A binder at this site on an archaeal cupin domain-containing protein faces a mixed chemical problem. Greasy side chains lie among lysines, a glutamate and loop backbone, so covering the nonpolar surface risks burying polar groups without partners.

Target: MEDVVVVRKGESKKTINLGAGPIRLLAKSETLEGMTVEIEPGKGIPKVYSHEGEEIRIVLEGEIEVEVSGKKYLLKQGDVMWQKSKLLHKIRNPGKKKAVYFSVDIPPSLEW

Starting nanobody: EVQLVESGGGLVQAGGSLRLSCVASGIIISKHVLAWYRQPPGNERDWVATIGDDETLYADSVKGRFTVSRDNAKNTLYLQMNSLEPEDTATYYCWDLKFNIWGQGTLVTVSS

All structures came from modelling, and every effect on binding was predicted by scoring them, not measured. Numbering runs sequentially along each chain rather than following an antibody scheme.

At the start, the nanobody's Trp47, Thr50 and Trp95 gathered around target Leu18, while its Tyr37 hydrogen-bonded to the backbone of target Asn17. CDR2 reached target Pro46 and Lys90, and CDR3 ran alongside the target's C-terminal tail.

## Round 1

Glutamate in place of Asp54 (CDR2), with tyrosine in place of Phe99 (CDR3), gave a poorer predicted binder. Asp54 had formed a salt bridge with target Lys90, and Phe99 had rested against target Glu111. Glutamate keeps the charge but reaches farther, which may have spoiled the pairing, though no reliable pose emerged to check this.

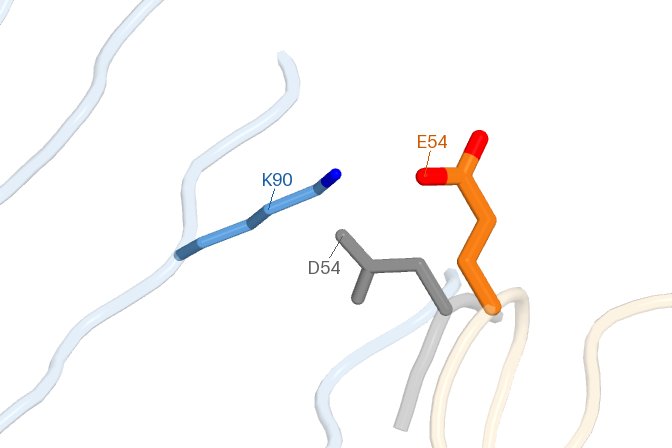
Glutamate in place of Asp54, overlaid on the earlier pose near target Lys90, with the old side chain gray, the new one orange and target residues blue. Only one of the repeated predictions is pictured each time, with dashes for its possible hydrogen bonds; the discussion ignores those that don't recur across predictions.

## Round 2

Glutamine in place of Leu57 (CDR2) and tyrosine in place of Phe99 were expected to hurt badly. Leu57 had covered target Gly19 and Pro46, a surface that plausibly suits a hydrocarbon better than an amide. The variant could not be placed with confidence.

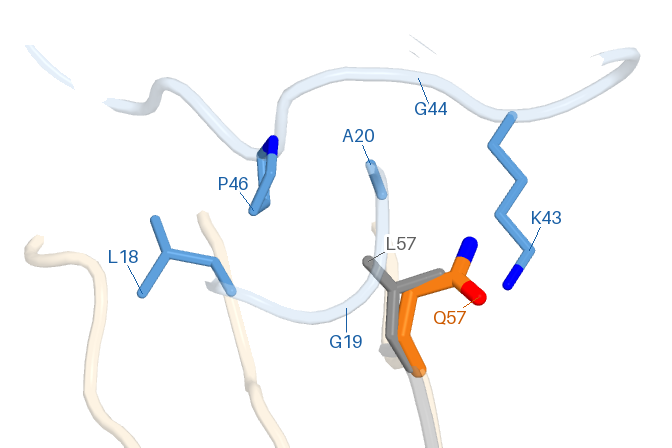
Glutamine in place of Leu57, overlaid on the earlier pose near target Gly19 and Pro46.

## Round 3

Isoleucine in place of Val33 (CDR1) and tyrosine in place of Leu97 (CDR3) were predicted to stabilize the complex. Ile33 kept valine's contact with target Pro46 and added Leu18. Where Leu97 had met only target Ile16, the tyrosine also reached Leu18, Ile23, Leu110 and Trp112. Fuller coverage of this hydrophobic patch probably outweighed some lost CDR2 packing. Both mutations were carried forward.

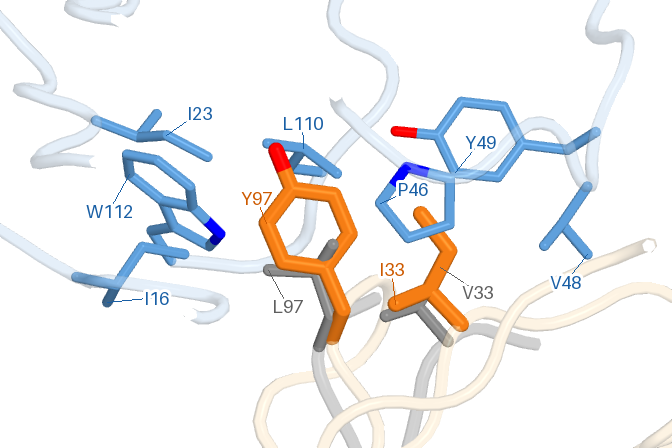
Tyrosine in place of Leu97 and isoleucine in place of Val33, near target Ile16, Ile23, Pro46, Leu110 and Trp112.

## Round 4

Arginine in place of Lys98 (CDR3), with tyrosine in place of Phe99, scored about level with the best design so far. Arg98 lost a hydrogen bond to the backbone of target Ser109 but kept the main-chain bond to Glu111, which needs no particular side chain. Tyr99 lay against target Glu111 as phenylalanine had. Neither was kept.

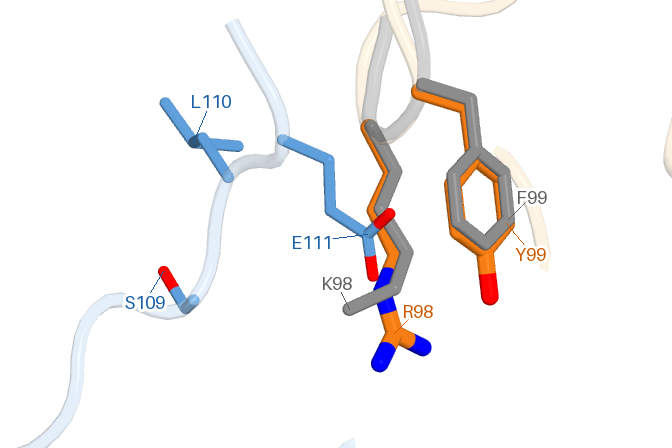
Arginine in place of Lys98 and tyrosine in place of Phe99, beside target Ser109, Leu110 and Glu111.

## Round 5

Leucine in place of Asp53, serine in place of Glu55 and methionine in place of Leu57, all in CDR2, were far inferior by the score. Asp53 had leaned on target Lys47 and Val48, Glu55 had grazed Lys90, and Leu57 had met Gly19. Removing two acids near target lysines may have cost attraction, but no dependable structure resulted.

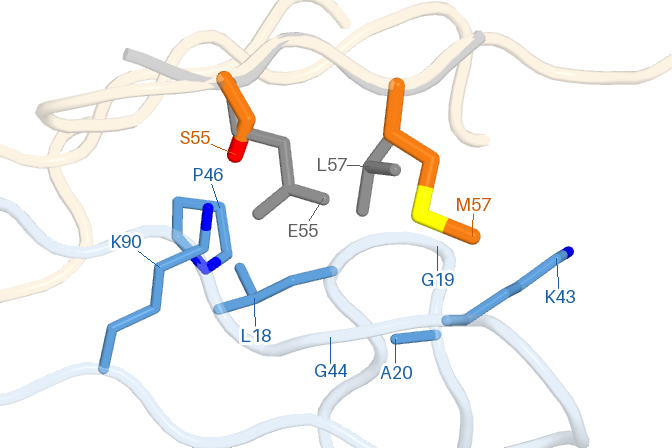
Methionine in place of Leu57 and serine in place of Glu55, overlaid on the earlier pose near target Gly19, Pro46 and Lys90.

## Round 6

Lysine in place of Asp53, glutamate in place of Asp54 and leucine in place of Tyr97 made a much poorer predicted binder. Its pose was uncertain. The mutations put a positive charge near target Lys47, lengthened the partner of target Lys90 and removed the ring from the hydrophobic patch, and any of these could have mattered.

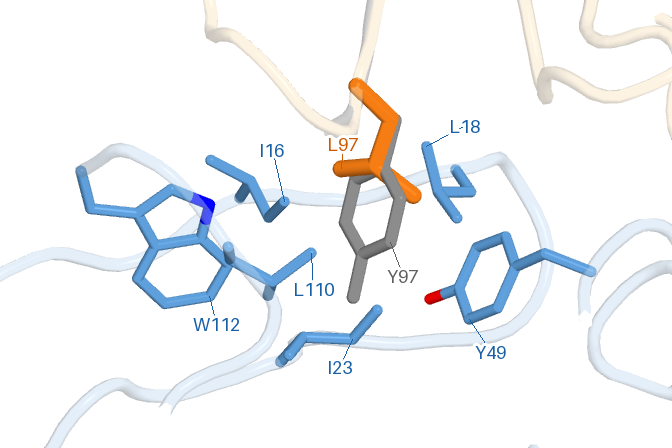
Leucine in place of Tyr97, overlaid on the earlier pose near target Ile16, Leu18, Leu110 and Trp112.

## Round 7

Serine in place of Asp53 and arginine in place of Tyr97 were predicted to destabilize the complex severely. No trustworthy pose was found. Serine offers little to target Lys47 and Val48, and arginine would bring a charge among the nonpolar side chains that tyrosine had covered.

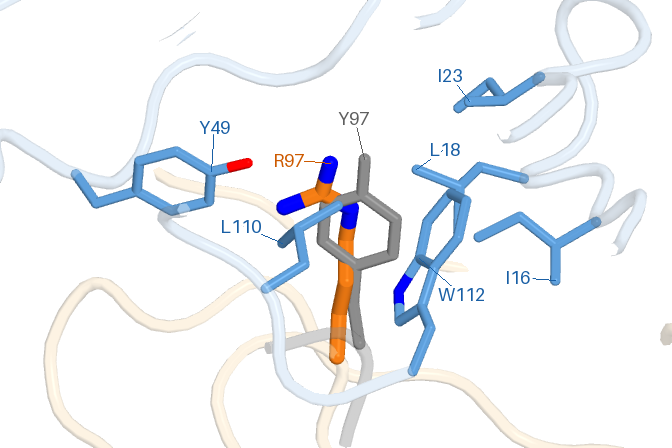
Arginine in place of Tyr97, overlaid on the earlier pose near target Leu18, Ile23, Leu110 and Trp112.

## Round 8

Asparagine in place of Lys31 (CDR1) and glycine in place of Asn100 (CDR3) were expected to help greatly. Asn31 settled against target Tyr49, which lysine had only brushed. Position 100 remained marginal, with glycine skimming target Lys14 and Trp112.

Elsewhere, the nanobody's Tyr37 gained packing on target Ile16, its Trp47 a hydrogen bond to the Leu18 backbone, and its Asp54 a salt bridge with Lys47. Some packing was lost, including that of Tyr97 on target Ile23. Shedding a charge and a side chain perhaps let the whole nanobody seat better. Both mutations were kept.

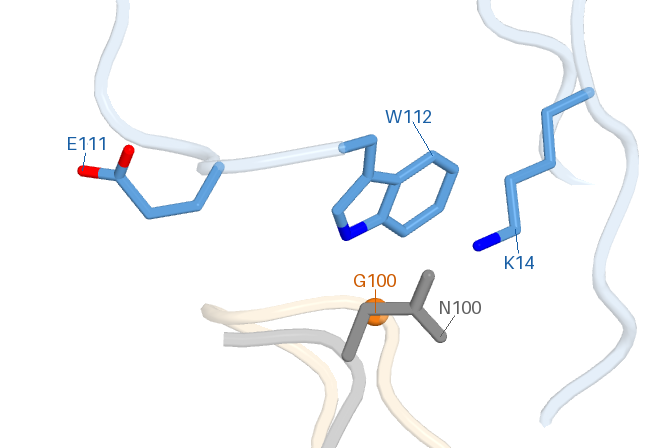
Glycine in place of Asn100, near target Lys14, Glu111 and Trp112.

## Round 9

Isoleucine in place of Glu55 and isoleucine in place of Tyr97 proved inferior by the score. Ile55 still touched target Pro46 but could not keep the salt bridge that Glu55 had by then formed with Lys90. Ile97 retained a backbone hydrogen bond to target Trp112 while losing the packing on Leu18, Leu110 and Trp112. Hydrophobicity alone apparently did not replace the ring's reach.

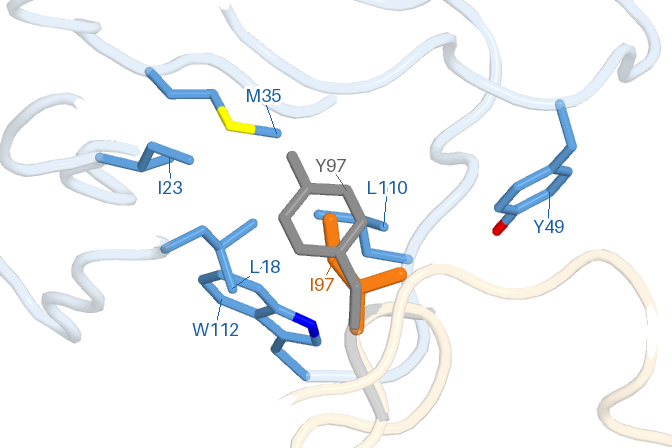
Isoleucine in place of Tyr97, near target Leu18, Leu110 and Trp112.

## Round 10

Arginine in place of Asn31, with aspartate in place of Gly100, produced a far poorer predicted binder. The model gave no secure placement. A long cation may fit poorly against target Tyr49, and aspartate may crowd the space beside target Trp112 despite the nearby Lys14.

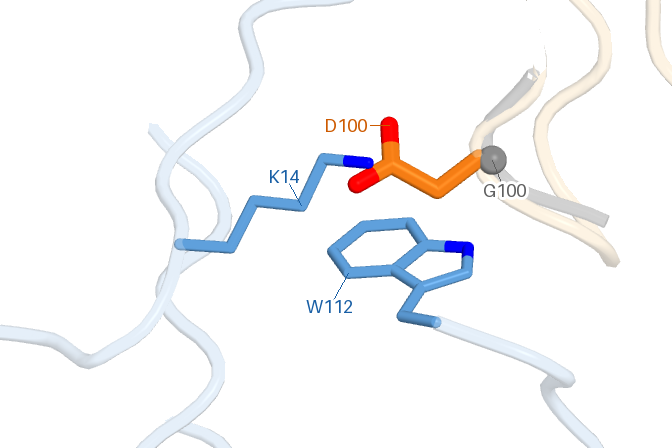
Aspartate in place of Gly100, overlaid on the earlier pose near target Lys14 and Trp112.

## Round 11

Asparagine in place of Asp54 and aspartate in place of Gly100 were expected to hurt substantially. Asp54 had bridged target Lys47 and Lys90, which a neutral amide cannot do ionically. With the pose unresolved, that loss could not be separated from the added bulk at position 100.

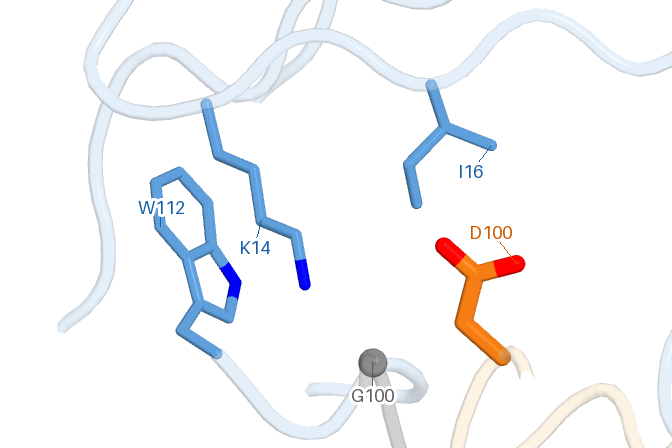
Aspartate in place of Gly100, near target Lys14, Ile16 and Trp112.

## Round 12

Lysine in place of Tyr97 and valine in place of Lys98 were predicted to destabilize the complex strongly. No credible pose emerged. Lys97 would put a charge against the target's hydrophobic patch, and valine could not reproduce the side-chain hydrogen bond that Lys98 then made to target Tyr49.

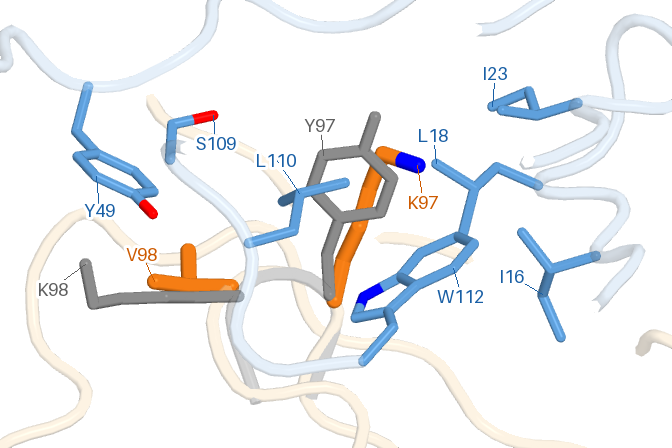
Lysine in place of Tyr97 and valine in place of Lys98, overlaid on the earlier pose near target Leu18, Tyr49, Leu110 and Trp112.

## Round 13

With threonine in place of Ala35 (CDR1) and asparagine in place of Tyr97, the design was markedly inferior by the score. Its placement was unreliable. Ala35 had just reached target Leu18, where threonine might crowd, and asparagine is probably too short and polar to cover target Leu110 and Trp112.

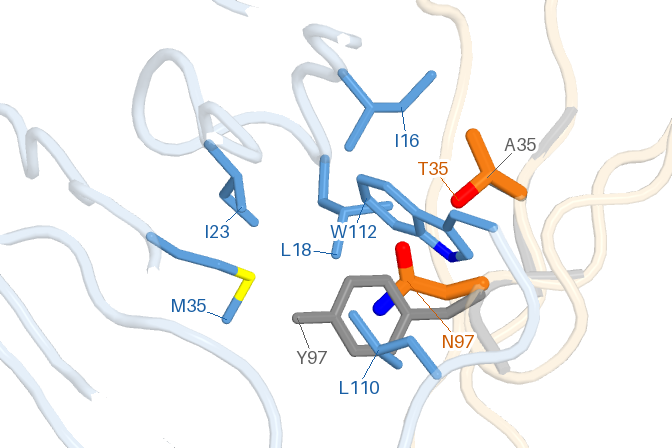
Asparagine in place of Tyr97 and threonine in place of Ala35, overlaid on the earlier pose near target Leu18, Leu110 and Trp112.

## Round 14

Serine in place of Lys98 and leucine in place of Gly100 yielded a much poorer predicted binder. Serine would probably fall short of target Tyr49, and leucine would need room near target Lys14 and Trp112. Lacking a firm pose, neither idea could be checked.

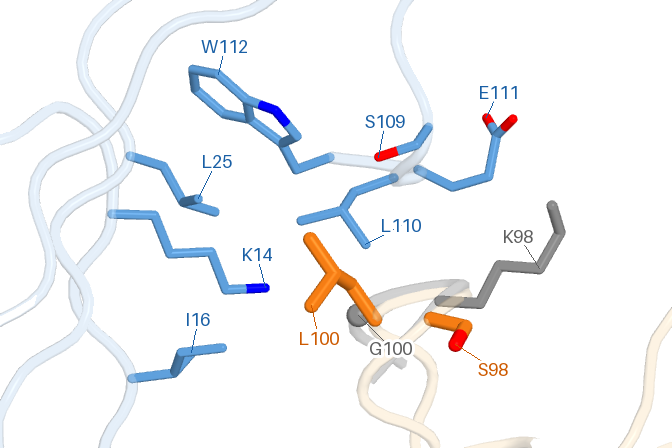
Serine in place of Lys98 and leucine in place of Gly100, overlaid on the earlier pose near target Lys14, Glu111 and Trp112.

## Round 15

Serine in place of Asp54, with leucine in place of Gly100, was expected to hurt considerably. Ser54 lost the salt bridges to target Lys47 and Lys90. Leu100 did pack against target Lys14 and Ile16, but the nanobody shifted: its Ile33 left target Leu18 and Pro46, and its Glu44 approached the like-charged target Glu40. The local gain seemingly could not pay for that displacement.

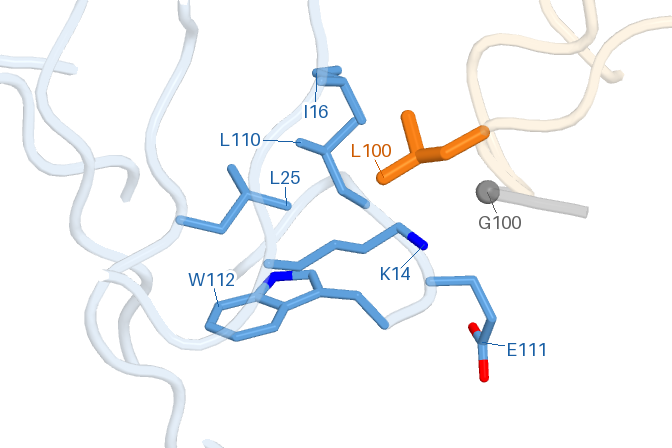
Leucine in place of Gly100, near target Lys14, Ile16 and Trp112.

## Round 16

Arginine in place of Asn31 and tyrosine in place of Phe99 scored as far inferior. The contacts with target Tyr49 and Glu111 could not be followed in the uncertain model. Since Tyr99 had been tolerated in round 4, suspicion fell more on the arginine.

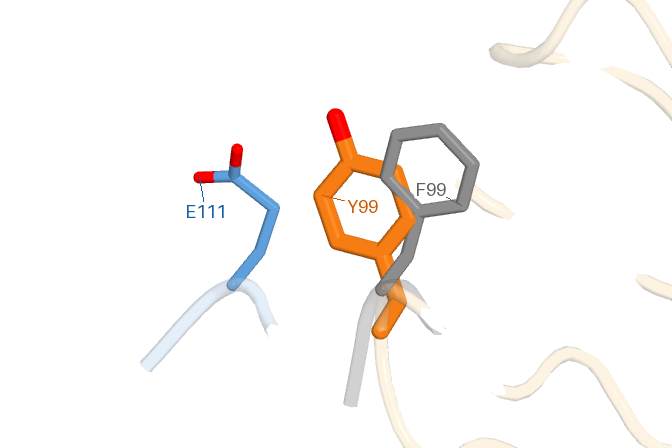
Tyrosine in place of Phe99, beside target Glu111.

## Round 17

Leucine in place of Asp53, isoleucine in place of Leu57 and valine in place of Phe99 gave a better predicted binder. Leu53 packed against target Lys47, which aspartate had only skimmed. Ile57 gave up packing on target Pro46, and Val99 touched target Glu111 only lightly, while the nanobody's Lys98 gained a salt bridge to that glutamate, perhaps given room by the ring's removal. Leu53 had also appeared in round 5, so its value may depend on its neighbors. All three were kept.

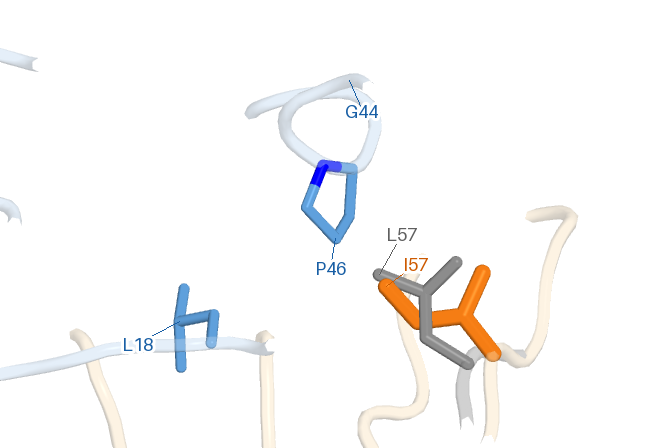
Isoleucine in place of Leu57, near target Leu18, Gly44 and Pro46.

## Round 18

Isoleucine in place of Thr50 (CDR2) and isoleucine in place of Tyr97 were predicted to destabilize the complex greatly. No convincing pose remained. Isoleucine lacks the hydroxyl with which Thr50 bonded to the backbone of target Leu18, and Ile97 had already packed poorly in round 9.

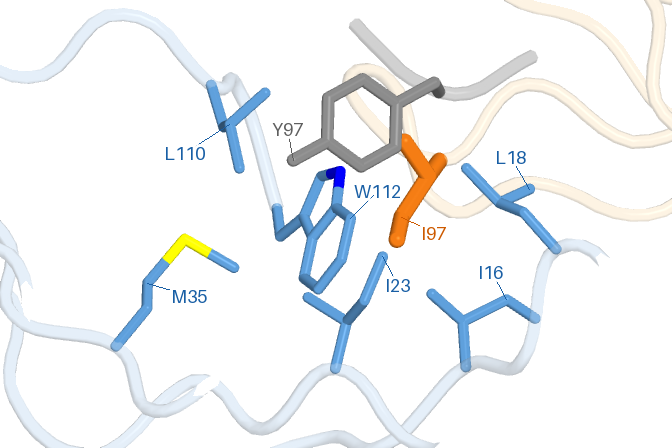
Isoleucine in place of Tyr97, overlaid on the earlier pose near target Leu18, Leu110 and Trp112.

## What the target wants

The best design overall came from round 17 and was a far better predicted binder than the start, with a confidently modelled interface. It carried Asn31, Ile33, Leu53, Ile57, Tyr97, Val99 and Gly100.

Final nanobody: EVQLVESGGGLVQAGGSLRLSCVASGIIISNHILAWYRQPPGNERDWVATIGLDETIYADSVKGRFTVSRDNAKNTLYLQMNSLEPEDTATYYCWDYKVGIWGQGTLVTVSS

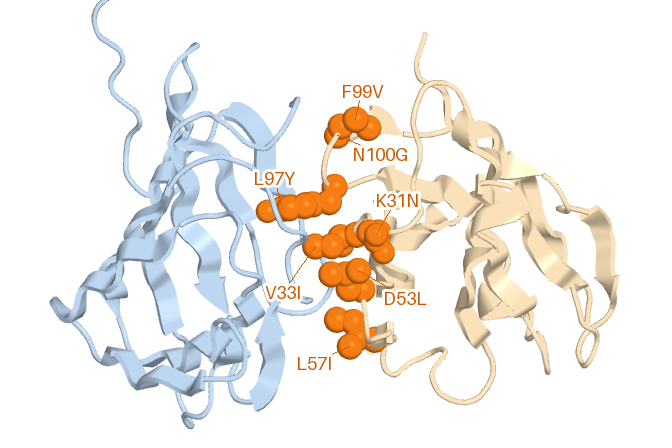
The final complex, with the target pale blue, the nanobody pale orange and side chains that differ from the start as orange spheres.

Mutations always came in groups, so individual preferences remain inferences. The predictions favor broad nonpolar cover of target Ile16, Leu18, Leu110 and Trp112, supplied by the nanobody's Ile33, Trp95 and especially the aromatic Tyr97. They also favor hydrogen-bond donors at Tyr37, Trp47 and Thr50 for the backbone of target Asn17 and Leu18. At the edges, they favor Asp54 and Glu55 near the target's lysines, and a long basic residue at 98, whose backbone and charge both engage target Glu111.

The predictions argue against smaller or charged replacements for Tyr97, neutralizing or lengthening Asp54, a long cation at 31, and bulk at 100, where glycine fared best.